# Fitting a nanobody to a helical surface

A helical protein surface is a demanding partner. Most of its backbone groups are already hydrogen-bonded, so a binder must work largely with side chains, covering the oily ones without burying polar ones unpaired. The site considered here mixes both kinds and belongs to the PTS lactose/cellobiose transporter subunit IIA of Lacticaseibacillus.

Target sequence: MSEDEINKVSMQIILHAGDARNQISDALEKIGDQKFEAATNLLTAAQENIKKAHEAQTNTIQAAAQGTEIPYSVLFSHAQDTLMTIMSEMNIAKQLIRLFKRVDFKEE

Starting nanobody: EVQLVESGGGLVQAGGSLRLSCAASGSIVSINLVGWYRQAPGKQRVVVASILSSGTITYSNSVKGRFTISRDNAKNTVYLQMNSLKPEDTAVYYCWLQTRGSHNYWGQGTQVTVSS

Backbone model:
């Protein structure tokens, strides 16, 4: 795998992971507003971006396992860290929906 | 919170040059990456050039030697100088910024059309 190819893959991962992060952040705002359907729709859209980022990462790992030489890339390291962090945030956001649905908010 | 505005696109003949500018405004706290992506008709958005916070610059092989990315931190502006343009460079060019928190900010895009 060339340096150009690994950097392109890394930037595709970053693109999708970052868009997912924006959607998760928006979903958290909707949870705070008790707009749970809107929050769920945003997390569904975020999941599609995470899937695309994860597929790109998995394809690279599979190529390495098949003997393809993968050059060191600081961008690829950043892309993987970004993706893993955002996958964790997705799981937390899903749990916050469950938690906040059980909380009775006072209206004034 | 961060707004990005591109300018400098247009129609140009093959072999010509264009300079794209991207002005950032709003609550600019910490920047990990800035750069340019492009999207040709019917294709996915792909990276053209980027600058890491370290100052490291990366170019796609398709533009190396022809395009130069630069930034002016005092003006919060990123530039893309595009020389020796080819019809295959025809695309919508997007300015892009990633914050320390891994949030993406995109410009609206500027059309670049290179005629043969």

All structures and effects on binding below are a model's best guesses, and none has been measured. Residues are numbered sequentially along each chain, without an antibody numbering scheme.

The nanobody meets the target with its three binding loops (CDR1, CDR2 and CDR3) and with its framework, where Y37, R45 and W106 gather around target L15. Each step makes two swaps in the best design so far.

## Step 1: L33T/N104G

Binder L33, in CDR1, grazes target I14, L75 and H78. Binder N104, in CDR3, rests on target G18 and hydrogen-bonds to D19 and the backbone of L15, while its own backbone bonds to N22.

With L33T/N104G in place, predicted binding is weaker than for the starting design. No reliable pose emerges. Glycine cannot make side-chain hydrogen bonds and threonine offers less oily surface than leucine, so either swap could be responsible. Both are dropped.

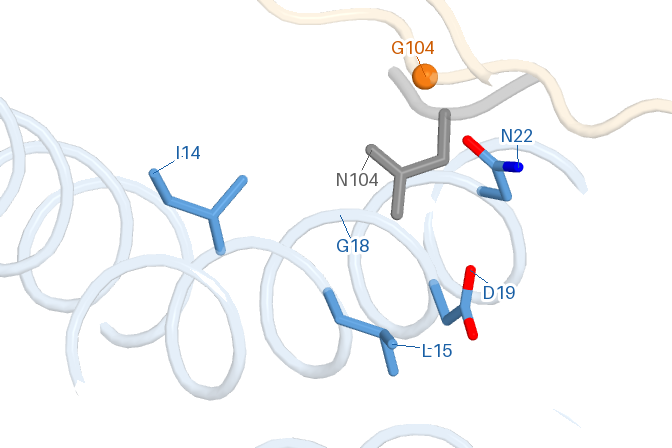
N104G, overlaid on the earlier pose, is shown near target L15, G18, D19 and N22, with the old side chain gray, the new residue orange and the target blue. Each close-up shows one of several predicted models, with close polar atoms joined by dashes; the text follows the consensus of the predictions, so the two can differ.

## Step 2: N32T/N104Y

Binder N32, in CDR1, only brushes target H78, while N104 bonds to L15, D19 and N22.

This pair would probably compromise binding, and it is discarded. The model cannot place the variant with confidence. A tyrosine ring may be too bulky for the space over target G18.

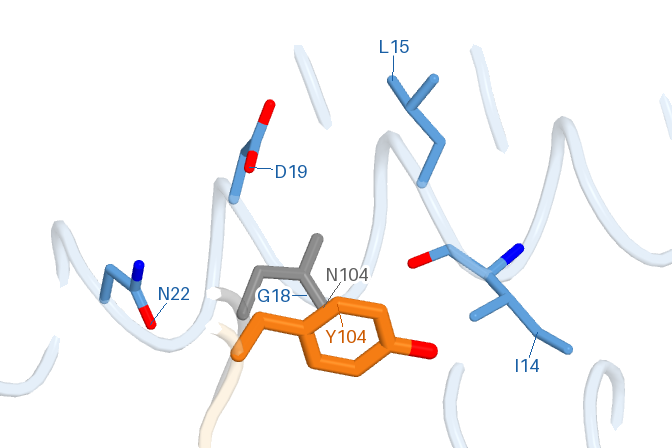
N104Y is overlaid on the earlier pose beside target L15, G18, D19 and N22.

## Step 3: Q98K/S102H

Both swaps lie in CDR3. Q98 hydrogen-bonds to target H78, and S102 lightly touches target G18, R21, T82 and I86.

Relative to the best design so far, Q98K/S102H leaves the predicted association essentially unaltered. K98 keeps a bond to H78 and packs against it and I14, while H102 lies against target R21, T82, T85 and I86. Elsewhere, binder L33 gains packing on target M11 and binder R45 loses it on L15. The added contact brings no clear benefit, and the starting design stays.

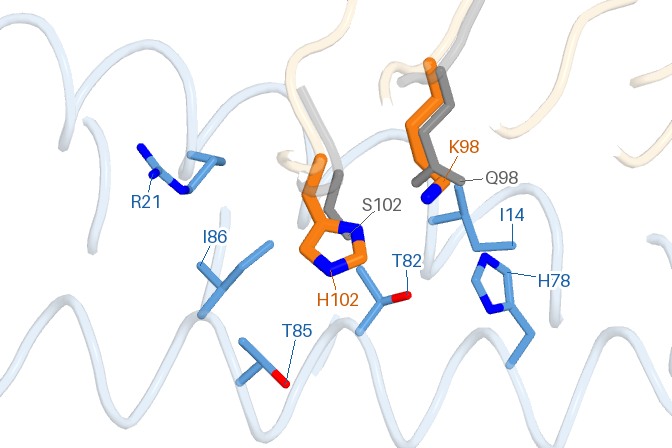
Q98K and S102H are shown with target I14, R21, H78, T82, T85 and I86.

## Step 4: L33F/N104L

Binder L33 sits loosely beside target I14, L75 and H78, and N104 lies over G18, bonded to its neighbours.

With these swaps, computed binding is weaker than for the best design so far, which is retained. The pose is uncertain. Leucine is close to asparagine in size but has no amide, so it may leave target D19 short of a partner.

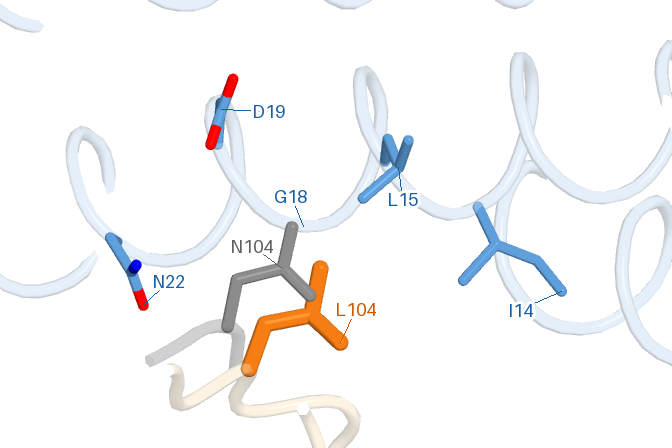
N104L is shown with target I14, L15, G18, D19 and N22.

## Step 5: G101V/N104L

Binder G101, in CDR3, bonds through its backbone to target R21. N104 supplies the amide next to target D19.

Binding would probably suffer, and neither swap is kept. No dependable pose is found. Besides the loss of the amide, the branched valine could restrict a loop shape that glycine allows.

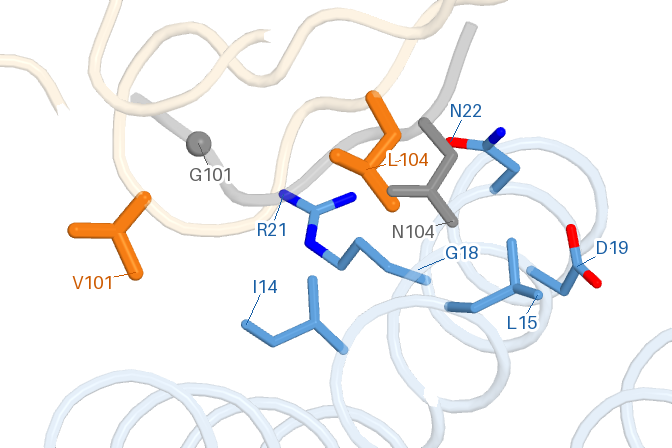
G101V and N104L appear with target L15, G18, D19, R21 and N22.

## Step 6: H103Y/N104L

Binder H103, in CDR3, packs against target R21 and N22 and hydrogen-bonds to S25. Next to it, N104 bonds to L15, D19 and N22.

The pair weakens the predicted association and is set aside, again without a trustworthy pose. N104L has now lost ground with three different partners, which makes it the likelier cause and leaves H103Y hard to judge.

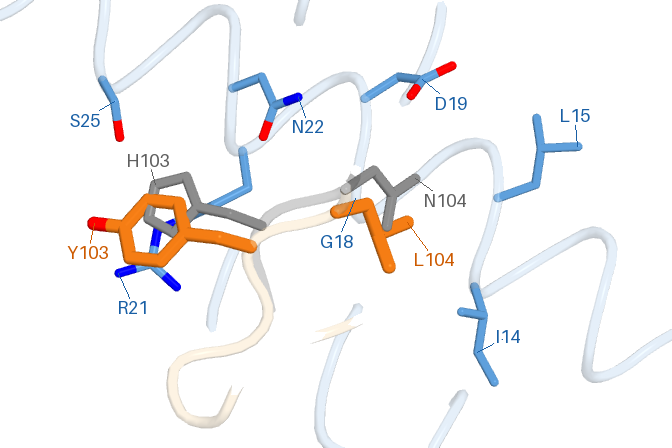
H103Y and N104L are overlaid on the earlier pose near target L15, D19, R21, N22 and S25.

## Step 7: L33K/S102G

Both old residues make light contact: L33 with target I14, L75 and H78, and S102 with G18, R21, T82 and I86.

With L33K/S102G in place, binding is expected to be weaker, so the starting design stands. The model settles on no clear arrangement. Lysine would bring a charge to a largely oily patch, and glycine may loosen CDR3.

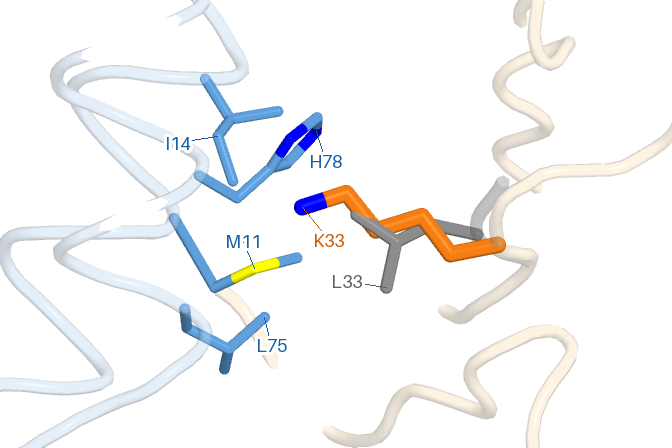
L33K is overlaid on the earlier pose among target M11, I14, L75 and H78.

## Step 8: S50Q/G101N

Binder S50, in CDR2, just reaches target M11, and the backbone of G101 bonds to target R21.

These swaps would probably impair binding and are not carried forward. There is no reliable pose to inspect, but a polar amide may be a poor neighbour for methionine.

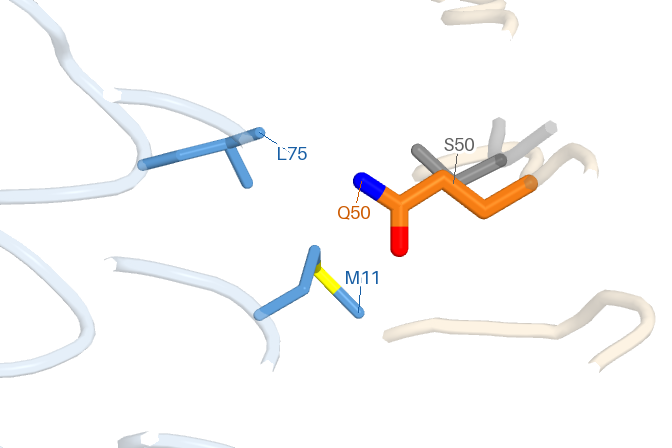
S50Q is shown beside target M11 and L75.

## Step 9: L52Y/N104D

Binder L52, in CDR2, packs against target L75, while N104 bonds to D19 and the backbone of L15.

Relative to the best design so far, L52Y/N104D weakens the modelled association and is dropped. The placement is uncertain. Aspartate has asparagine's shape, but it lacks the donor group and would put a negative charge beside target D19. The larger ring at 52 may also contribute.

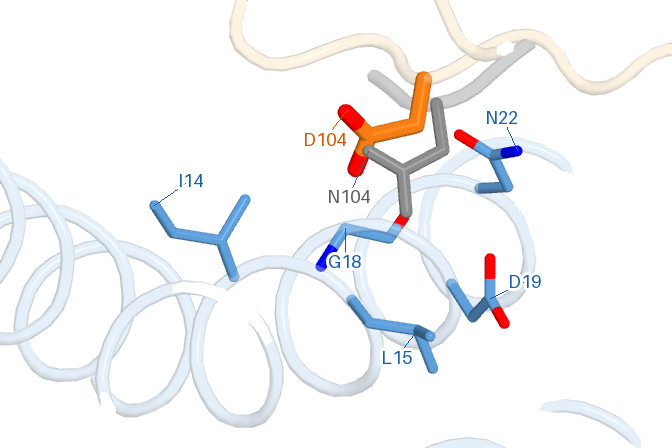
N104D is overlaid on the earlier pose next to target L15, G18, D19 and N22.

## Step 10: L33F/G101Q

Binder L33 skims target I14, L75 and H78, and G101 makes its backbone bond to R21.

With L33F/G101Q in place, predicted binding is much stronger, and this becomes the best design so far. F33 packs against target M11, I14, L75 and H78, while Q101 preserves the bond to R21. Binder Q98 gains a bond to the backbone of I14, although Y37 loses packing on M11, and T58 on N7 and L75.

The ring plausibly fills space that leucine left open, but the two swaps are not tested separately. Since L33F also appears in step 4, that setback probably arose from N104L.

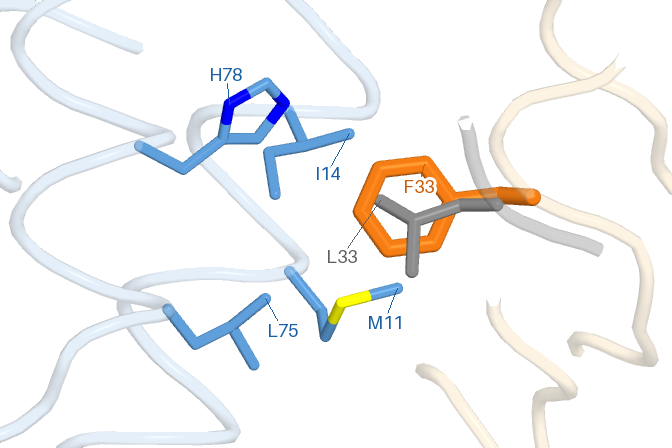
L33F is shown among target M11, I14, L75 and H78.

## Step 11: Q98R/N104S

Binder Q98 now bonds to the backbone of target I14, and N104 retains its bonds to L15, D19 and N22.

Binding would probably be severely compromised, so both swaps are discarded. No convincing pose results. Serine may be too short to bridge L15 and D19, and arginine may crowd the space beside I14.

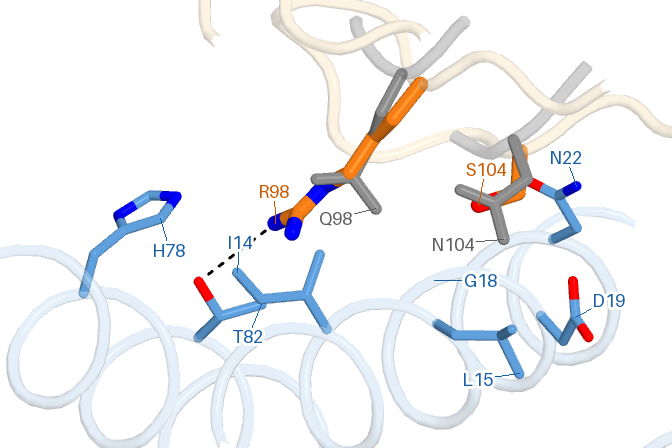
Q98R and N104S are shown with target I14, L15, D19, N22 and H78.

## Step 12: T58I/H103F

Binder T58, in CDR2, now only grazes target N7. H103 packs against R21 and, in this design, bonds to N22.

The pair strengthens the predicted association and is carried forward. I58 lightly touches target N7, M11 and L75. F103 gives up the hydrogen bond and packs against R21, N22 and S25. A flat ring can lie along polar side chains, which may explain why it suits this spot, though I58 could share the credit.

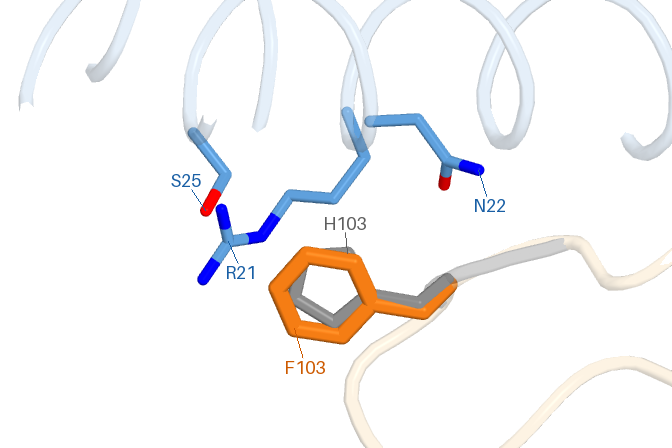
H103F is shown with target R21, N22 and S25.

## Step 13: S50K/Y59D

These CDR2 residues have little contact, S50 with target M11 and Y59 with target D4.

With S50K/Y59D in place, computed binding is far weaker than for the best design so far, which stays. The variant cannot be positioned reliably. Both new charges look unfavourable, with lysine beside oily M11 and aspartate near acidic D4.

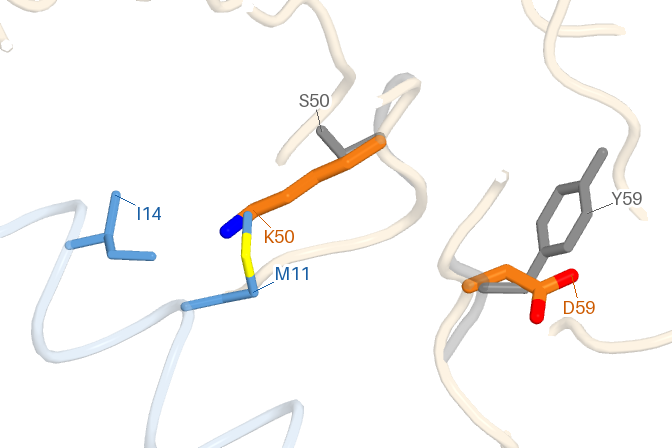
S50K and Y59D are overlaid on the earlier pose with target M11 and I14.

## Step 14: Q101D/N104T

The backbone of binder Q101 bonds to target R21, and N104 links L15, D19 and N22.

These swaps would probably damage binding badly and are not kept. The pose is unresolved. Aspartate might in principle pair with R21, but any such benefit does not rescue a variant lacking the amide at 104.

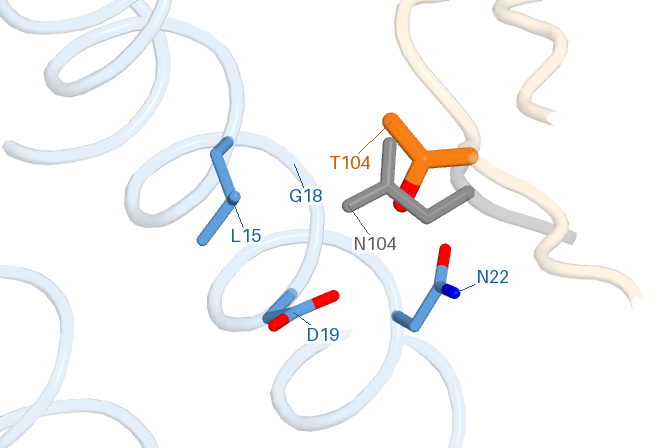
N104T is shown beside target L15, G18, D19 and N22.

## Step 15: Q98L/S102G

Binder Q98 bonds to the backbone of target I14, while S102 brushes G18, R21, N22, T82 and I86.

Relative to the best design so far, Q98L/S102G greatly weakens the predicted association and is dropped. L98 merely grazes I14, and G102 no longer reaches T82 or I86. The lost hydrogen bond is a plausible cause, as is a more flexible loop.

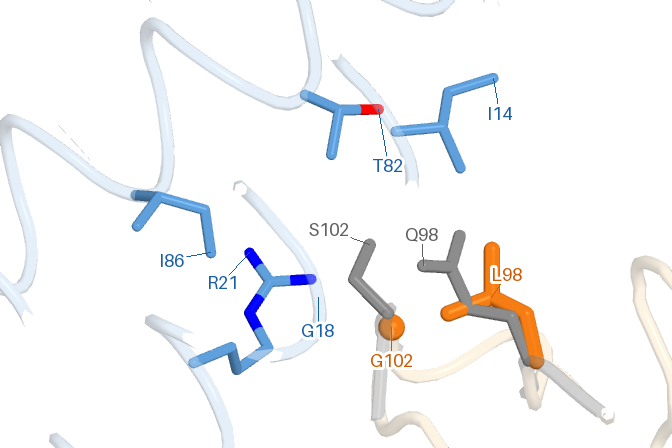
Q98L and S102G appear with target I14, G18, R21, T82 and I86.

## Step 16: S50N/N104Y

Binder S50 makes slight contact with target M11, and N104 sits close over G18.

With this pair, expected binding is much weaker, and the best design so far is unchanged. No firm pose is obtained. As in step 2, tyrosine may not fit at 104, and asparagine offers M11 little oily surface.

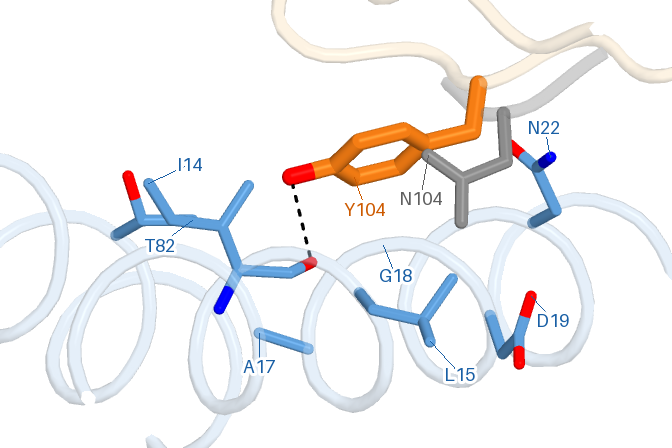
N104Y is shown with target L15, A17, G18, D19 and N22.

## Step 17: Q98N/N104T

Binder Q98 and N104 both bond to the target's backbone, at I14 and L15 respectively, and N104 also bonds to D19 and N22.

Binding would probably deteriorate sharply, so neither swap survives. N98, one carbon shorter than glutamine, makes only faint contact with I14. T104 keeps the packing on G18 and the backbone bond to N22 but loses the bonds to L15 and D19. Binder N32 gains a bond to target H78, apparently too little to compensate. Side-chain reach and geometry seem to matter as much as polarity.

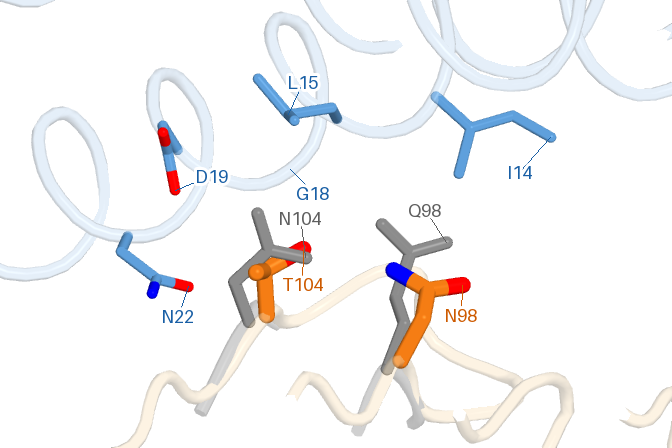
Q98N and N104T are shown with target I14, L15, G18, D19 and N22.

## Step 18: I31V/S50F

Binder I31, in CDR1, has no steady contact with the target, and S50 scarcely reaches target M11.

The pair strengthens the predicted association and is kept. F50 packs against target M11 and L75, while binder F33 gives up its packing on M11. V31 remains without steady contact, so the new ring is the likelier source of the gain. That reading fits the poorer results of variants with glutamine, lysine or asparagine at 50.

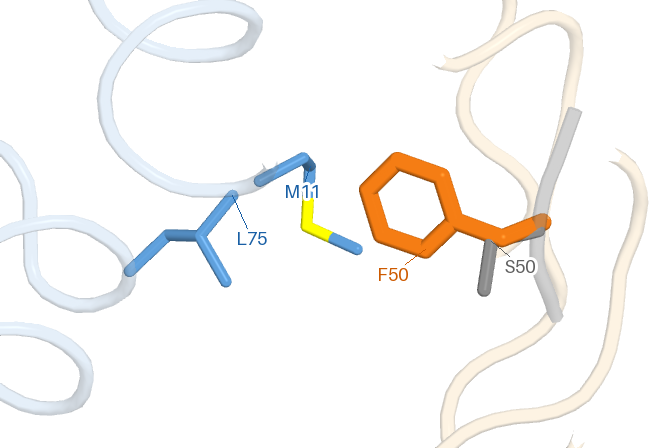
S50F is shown with target M11 and L75.

## What this target wants from a binder

The best design overall carries I31V/L33F/S50F/T58I/G101Q/H103F. It is predicted to bind far better than the start, with a confidently modelled interface.

Final nanobody: EVQLVESGGGLVQAGGSLRLSCAASGSIVSVNFVGWYRQAPGKQRVVVAFILSSGTIIYSNSVKGRFTISRDNAKNTVYLQMNSLKPEDTAVYYCWLQTRQSFNYWGQGTQVTVSS

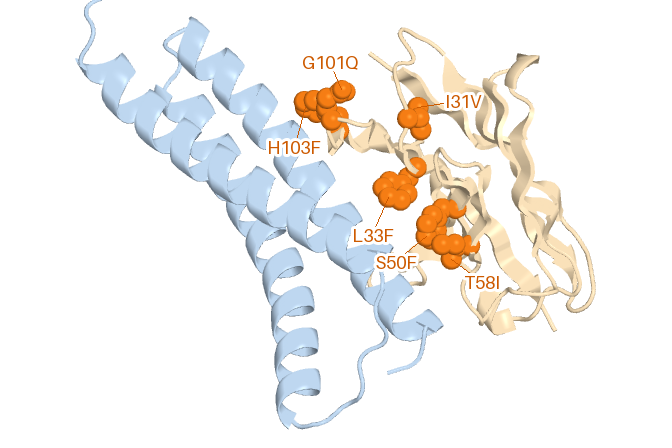
The final complex is shown with the target pale blue, the binder pale orange and the side chains that differ from the start as orange spheres.

The predictions favour aromatic cover for the target's M11, I14, L75 and H78 patch, shared among binder F33, F50 and W96. They also favour phenylalanine at 103, lying along target R21, N22 and S25. The framework, left unchanged throughout, supplies the rest: Y37, R45 and W106 around target L15, V47 against K8 and M11, and N61 at D4.

In CDR3, the predictions favour keeping two amides. N104 fits over target G18 and bonds to L15 and D19, and every variant replacing it fares worse. Q98 reaches the backbone of I14, although lysine appears tolerated there in the starting design.

The changes to avoid are replacing N104, shortening Q98 or making it oily, putting glycine at 102, and placing a charge or a polar side chain at 33 or 50 in place of the rings. Because every swap has a partner, these preferences remain inferences, best supported where a pattern repeats.